# Reading a nanobody interface on a deaminase domain

The target is a CMP/dCMP-type deaminase domain-containing protein, and the sequence here may cover only one of its domains. The binding site is a lysine-rich surface formed by two helical stretches and their adjoining loops. All structures and binding changes below are computed by a model that judges predicted interfaces; none is measured.

Target: MNLTKKQIETLKKLMINSAKKGNLANSGMVIGGGRIIATSESLVVTNHNATDHSERMLVEKVCKKYQSHYTPDLTMVTVCQPCLMCLSACSQAGYNKIAYIIPAQKYVDKIPWMSDNTKINVGKTAKTMTDPIEFVQLPQYETEFSKVFEKVMIHHLTK

Starting nanobody: QVQLVESGGGLVQPGGSLRLSCAASGFTFSDYFMNWYRQVPGQGLEWVTSIWDETARFYADSVKGRFTVSRDNPKSTVSLQMNSLKPEDTGVYYCMAFDTEDVDIEHWGQGTQVTVSS

A model of the two together, with the target as the first chain:
């Protein structure tokens, strides 16, 4: 799976804005028919809500947009690897693919709150769901997005 | 052409204060994230503080509560108020700017020396 230039720039702008507000430098988009359906940043700190991850809020936005609890055959694209909560949210809405750029384990030693699922294989869990979800990394974008992440998360990475 | 010029360094006793300034030119100042780094003798560059806008200020743990960063967008300046200075704050302080549209492009000043010594 390859991202368009517009999709890459959108994800970068949103993850920068997320970090600027004090949240994890994360963002996501939902893609259907090759088009951006919705976008979101992470707002956990901003909204004082532990569940306001980019992915979960995107599921909510898309359900509201289509006035349906079930929006099948969509792809979730995120900067940071989704946690178990966000995988489950996508599963509930009928998504068939989740693609992420930065593995959670890359920064978890310095930012332990970035992921607490190092003992749970989210990718294997995605395959065991009633309707399996393709859970893949986009490694071709990892270096580019990691440079952005490290610059805007420097206050967490230099503790 | 982009320029960043630091000023306000000097020699100060432990417990003293200094105010550094960084004057920027050659770019739209409000579009840039501004940062302070320092080079401590015998060590590499160390991130000190960032100010990305009026609400996004971040500090290294070693300077929290003692240093205050501010920016004046109309004057294209960043200031670093350094209070309760310690000998370990000695170093060359650099102003750095990066554009959120291309974070690989960094602009650096020449630095200003801060020496905290009896």
């Amino acid at each position: 799976m390859n991202l368009t230039k517009k999709q890459i720039e959108t994800l970068k702008k949103l993850m920068i804005n997320s970090a600027k507000k004090g949240n994890l430098a994360n963002s996501g988009m939902v893609i259907g028919g090759g088009r951006i359906i919705a976008t979101s940043e992470s707002l956990v700190v901003t909204n004082h809500n532990a569940t306001d991850h980019s992915e979960r809020m995107l599921v909510e936005k898309v359900c509201k947009k289509y006035q349906s609890h079930y929006t099948p055959d969509l792809t979730m694209v995120t900067v940071c690897q989704p946690c178990l909560m966000c995988l489950s949210a996508c599963s509930q809405a009928g998504y068939n693919k989740i693609a992420y750029i930065i593995p959670a384990q890359k920064y978890v030693d310095k930012i332990p709150w970035m992921s607490d699922n190092t003992k749970i294989n989210v990718g294997k869990t995605a395959k065991t769901m009633t309707d399996p979800i393709e859970f893949v990394q986009l490694p071709q974008y990892e270096t580019e997005f990691s440079k952005v992440f490290e610059k805007v998360m420097i206050h967490h990475l230099t503790k | 052409q982009v320029q960043l010029v630091e000023s306000g360094g000097g020699l100060v006793q432990p417990g003293g204060s200094l105010r550094l300034s960084c004057a920027a030119s050659g770019f739209t100042f409000s579009d840039y994230f501004m940062n302070w780094y320092r080079q401590v003798p015998g060590q590499g560059l160390e991130w000190v503080t960032s100010i990305w806008d009026e609400t996004a200020r971040f500090y290294a743990d070693s300077v929290k509560g003692r240093f205050t960063v501010s920016r004046d967008n109309p004057k294209s300046t960043v200031s670093l108020q350094m209070n309760s200075l310690k000998p370990e704050d000695t170093g060359v302080y650099y102003c750095m700017a990066f554009d959120t549209e291309d974070v690989d492009i960094e602009h650096w000043g020449q630095g200003t020396q801060v020496t905290v010594s009896s």

Numbering is sequential along each chain, not an antibody scheme. Every mutation is in the nanobody, and each variant is built on and compared with the baseline, the best design so far.

## The CDR loops across the two helices

The first variant combines D53L and F58D in CDR2, where D53 forms a salt bridge with target K20 and F58 rests against target H155. It underperforms badly in silico, with no reliable pose. Losing a charge pair and an aromatic contact together may be too much.

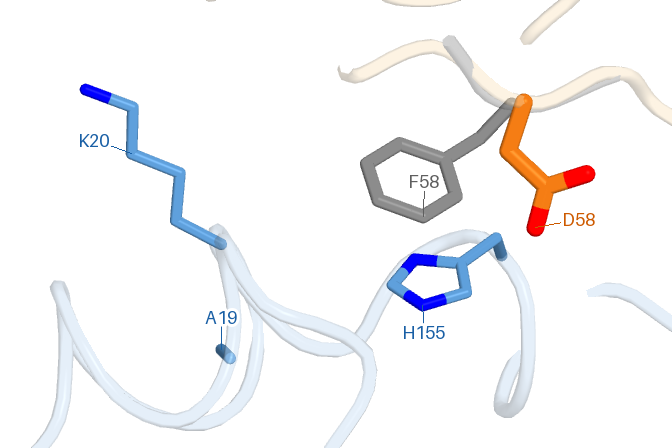
F58D on the baseline pose near A19, K20 and H155, with the old side chain gray, the new one orange and target residues blue. These views use one predicted model apiece and draw its polar contacts as dashes; only those that persist from model to model count as bonds in the text.

Next come F33P, W52T and T100V. F33 in CDR1 touches target I16 and K20, W52 in CDR2 touches K20 and V152, and T100 in CDR3 touches I16. Predicted binding drops sharply, and the model cannot place the nanobody confidently. Removing both rings probably strips away nonpolar contact, and proline may distort CDR1.

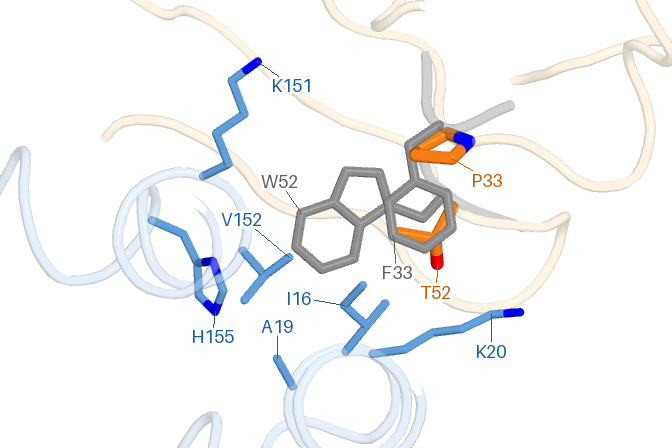
W52T and F33P on the baseline pose, with target I16, K20 and V152.

Another variant carries W52F, F98Y, T100A and E101F. W52 and T100 sit as before, while in CDR3 F98 lies against target K151 and E101 is near the like-charged target E9. This set outperforms in silico and becomes the baseline. F52 keeps the tryptophan's partners, and Y98 adds a hydrogen bond to the K151 backbone. A100 and F101 only graze I16 and E9, respectively, and the nanobody's E106 stops packing against K151. The new bond and relief of charge repulsion may help, but no mutation is isolated.

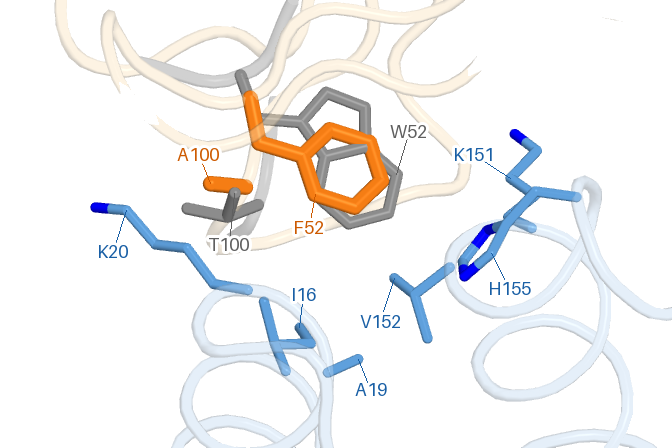
W52F and T100A, with target I16, K20 and V152.

## Around target K20, K151 and H155

D53S, F58Y and Y98L alter residues that now lean on target K20, H155 and K151, respectively. Predicted binding is essentially unchanged, so the baseline stays. S53 keeps the K20 contact and hydrogen-bonds to its backbone, and Y58 still meets H155. L98 touches K151 without a hydrogen bond, and F52 leaves K20. Gains and losses may cancel.

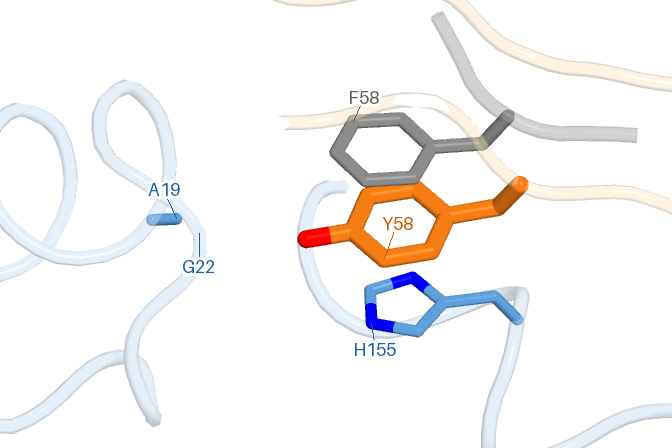
F58Y beside target A19, G22 and H155.

Y98D, V103I and E106I all change CDR3 around target K151. Y98 and V103 both pack against and hydrogen-bond to it, V103 also touches target V148, and E106 supplies a salt bridge. The combination is predicted to diminish binding greatly and yields no trustworthy pose. Aspartate offers a charge, but probably cannot replace a ring lying along the lysine's carbon chain, and the existing salt bridge is removed too.

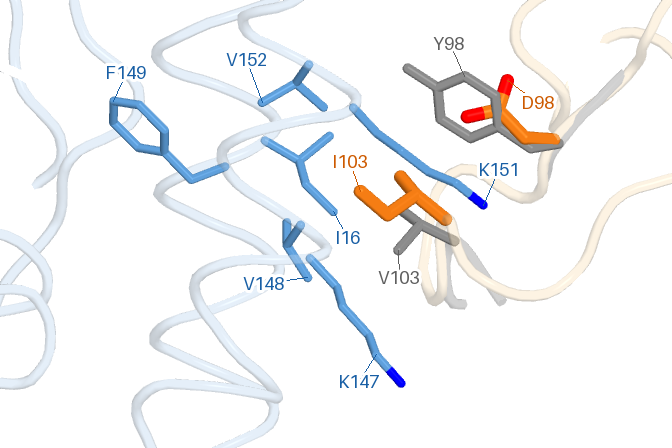
V103I and Y98D on the baseline pose, with target V148, K151 and V152.

D53S, F58Y and Y98L return, again at target K20, H155 and K151, joined by F101E, which replaces a ring grazing target E9. The variant ties with the baseline in silico and is not kept. The trio's contacts recur, and F52 again leaves K20. E101 has no stable partner, while T55 bonds to the target K21 backbone and V103 reaches target I16. Since restoring glutamate changes little, repulsion at position 101 seems minor in this setting.

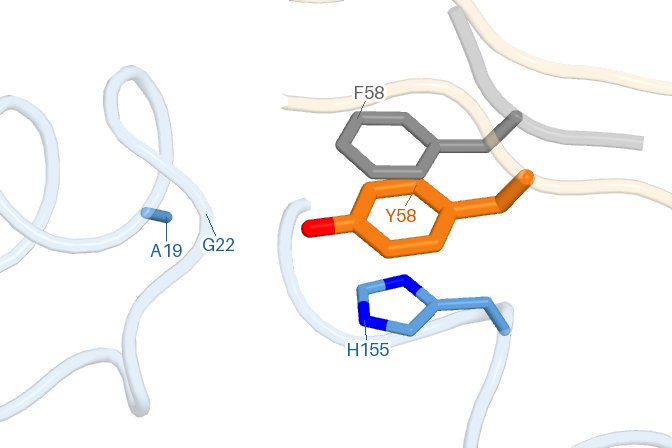
F58Y with target A19, G22 and H155.

F52L and Y98N replace the rings that face target K20 and V152 on one side and K151 on the other. The pair underperforms heavily in silico, leaving the pose uncertain. Leucine may cover the surface less well than phenylalanine, and asparagine lacks the nonpolar bulk that F, Y and L offer at position 98.

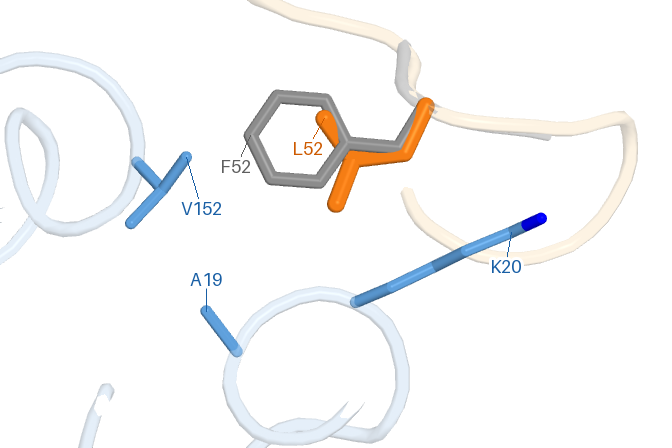
F52L on the baseline pose, with target A19, K20 and V152.

Y98F, A100L and V103R change the CDR3 residues bonded to target K151, brushing I16, and packed against V148 and K151, respectively. Modelled binding falls steeply, with no dependable pose. Arginine is a plausible culprit, since it brings a long, positive side chain to a lysine-rich patch.

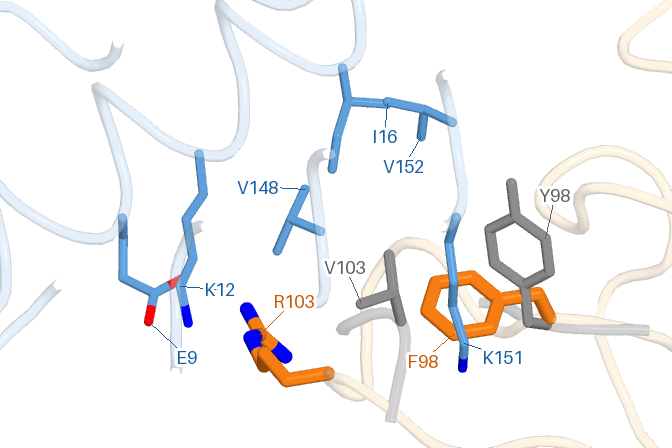
V103R and Y98F on the baseline pose, with target I16, V148 and K151.

D53N joins F58Y and Y98L, at the positions touching target K20, H155 and K151. This variant is predicted to diminish binding markedly. N53 bonds to the K20 backbone but does not pack against the residue, Y58 and L98 keep their partners, and F52 gains target A19. Only residue 53 differs from the neutral D53S, F58Y, Y98L variant, so serine is favored over asparagine here. The small contact changes do not explain so large a gap.

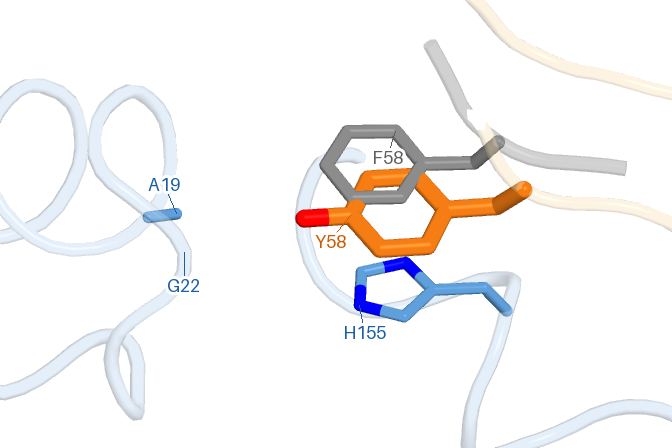
F58Y near target A19, G22 and H155.

## CDR1 and CDR3 at target I16, V148 and K151

A100M enlarges a residue that just reaches target I16, and E106W replaces a salt-bridge partner of target K151. In silico, the variant underperforms by a wide margin and has no convincing pose. The lost charge pair, the added bulk or both could be responsible.

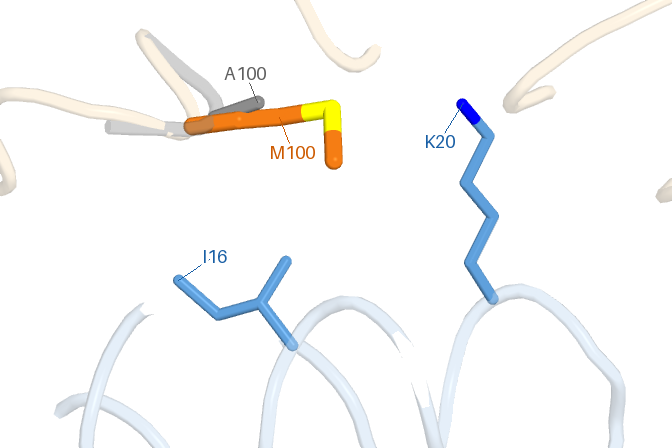
A100M on the baseline pose, with target I16 and K20.

F33K, Y98Q, A100Q and V103I come together. F33 lies against target I16 and K20, A100 skims I16, and Y98 and V103 hold K151. Predicted binding is much weaker, and the placement unreliable. Polar side chains probably suit these nonpolar contacts poorly, and K33 would put a positive charge near K20.

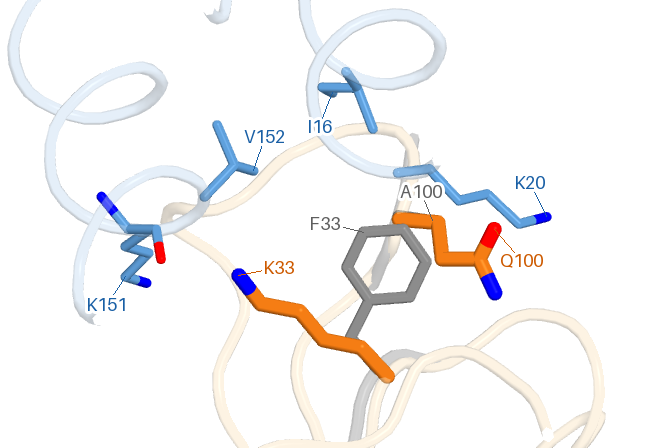
F33K and A100Q on the baseline pose, with target I16, K20 and K151.

Y98F and A100L, at target K151 and I16, now accompany V103T, which replaces the valine against V148 and K151. The model sees no real change in binding, and the baseline stands. F98 touches K151, L100 meets I16 and V152, and T103 shifts to K147. F33 trades I16 and K20 for K151, D53 loses its K20 packing, F52 reaches I16, and the F101 backbone bonds to target K12. Only residue 103 separates this from the V103R variant, which implicates arginine in that drop.

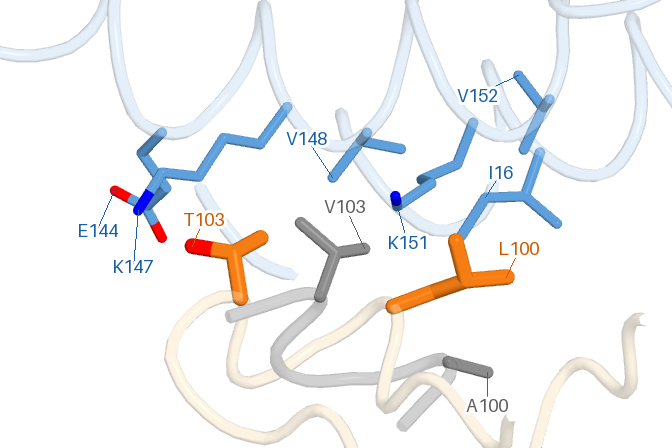
V103T and A100L, with the old binder laid onto the new pose, near target I16, K147 and V152.

F33P, F101Y and V103I replace residues that contact target I16 and K20, graze E9, and contact V148 and K151, respectively. They are predicted to diminish binding severely, and no credible pose emerges. Losing the CDR1 ring or crowding position 103 could explain it. Every variant with P33 or I103 fares badly, though neither appears alone.

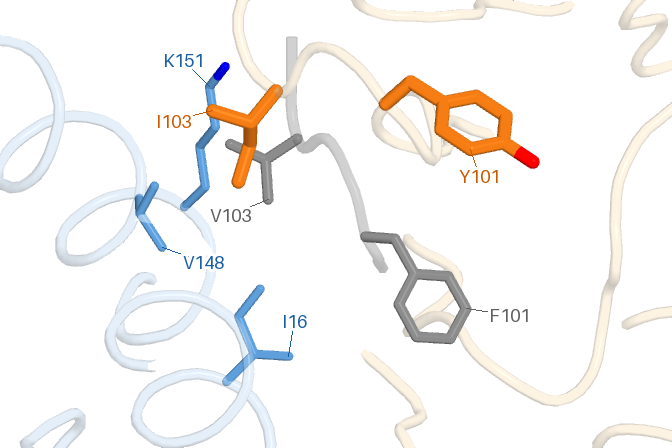
V103I and F101Y with target I16, V148 and K151.

## In and around the CDR2 contacts

M34L in CDR1 and T55A in CDR2 change residues with no lasting target contact, while F58Y modifies the ring on target H155. The variant outperforms in silico and is carried forward as the baseline. L34 still has no partner, A55 brushes target K21 and G22, and Y58 stays on H155. E106 packs against K151 again, while F33 leaves I16 and F52 leaves K20. These contacts do not clearly explain the gain; a subtle change in loop seating is possible.

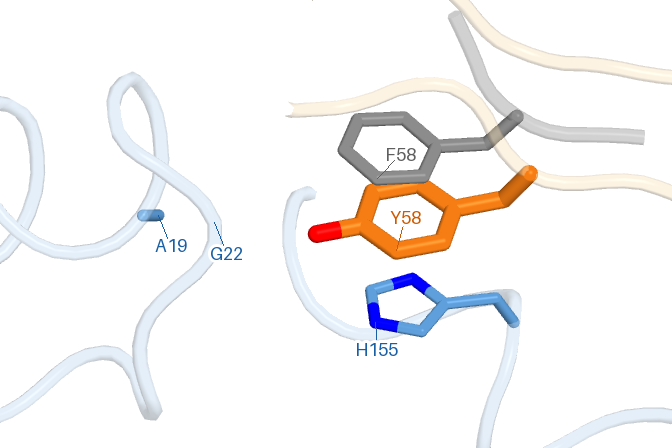
F58Y alongside target A19, G22 and H155.

D53S replaces the aspartate resting on target K20, and D99N changes a CDR3 residue with no persistent target contact. The pair is predicted to boost binding and becomes the baseline. S53 retains the packing and adds a hydrogen bond to the K20 backbone, while N99 remains without a partner. That bond may help, but earlier D53S variants only tie, so D99N or the new background may contribute.

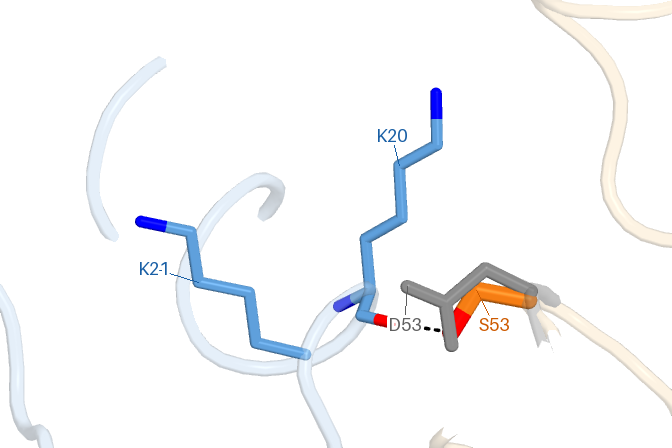
D53S with target K20 and K21.

S30D, Y58P, V103M and E106N span all three CDRs. The S30 backbone bonds to target K20, Y58 covers H155, V103 touches K147, V148 and K151, and E106 pairs with K151. The variant underperforms drastically in silico, with no well-defined pose. Losing the ring and the salt bridge while lengthening residue 103 probably disturbs too much at once.

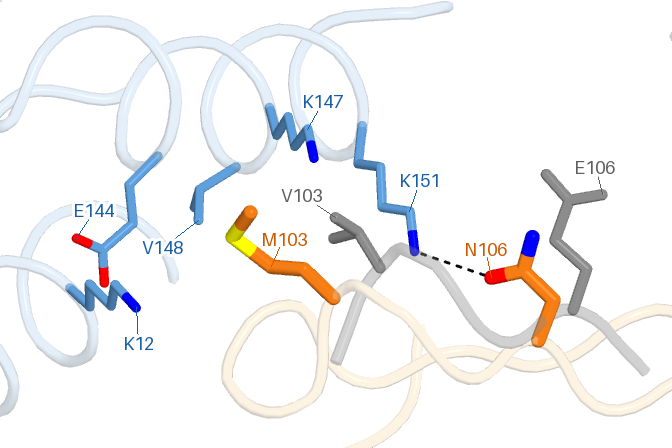
V103M and E106N with target K147, V148 and K151.

## The whole interface

The best design carries M34L, W52F, D53S, T55A, F58Y, F98Y, D99N, T100A and E101F. It far outperforms the start in silico, with a confidently predicted interface.

Final nanobody: QVQLVESGGGLVQPGGSLRLSCAASGFTFSDYFLNWYRQVPGQGLEWVTSIFSEAARYYADSVKGRFTVSRDNPKSTVSLQMNSLKPEDTGVYYCMAYNAFDVDIEHWGQGTQVTVSS

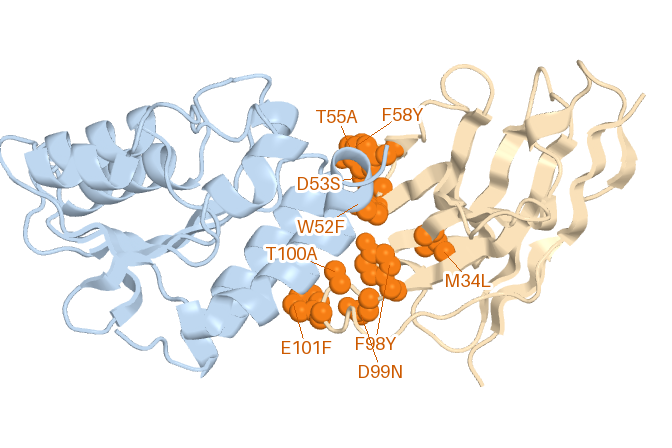
The final complex, with the target pale blue, the nanobody pale orange and side chains that differ from the start as orange spheres.

The predictions favor aromatic rings against this target's nonpolar side chains and lysine stems: F33 on K20 and V152, F52 on V152, Y58 on H155, and the never-mutated framework W47 on I154, H155 and T158. A100 and F101 cover target I16, with F101 also reaching K13, though both positions tolerate some change.

Target K151 is a hub. It is best served by tyrosine at 98, where F and L are tolerated, compact valine at 103, where T is tolerated, and a salt bridge from E106. Nanobody D104 pairs similarly with target K147. At target K20, the model favors hydrogen bonds from S53 and the S30 backbone.

The clearest things to avoid are arginine at 103 and asparagine at 53. More tentatively, because these changes come only in combinations, the predictions disfavor removing the rings at 33, 52 or 58, placing D, N or Q at 98, enlarging residue 103, and giving up the acid at 106.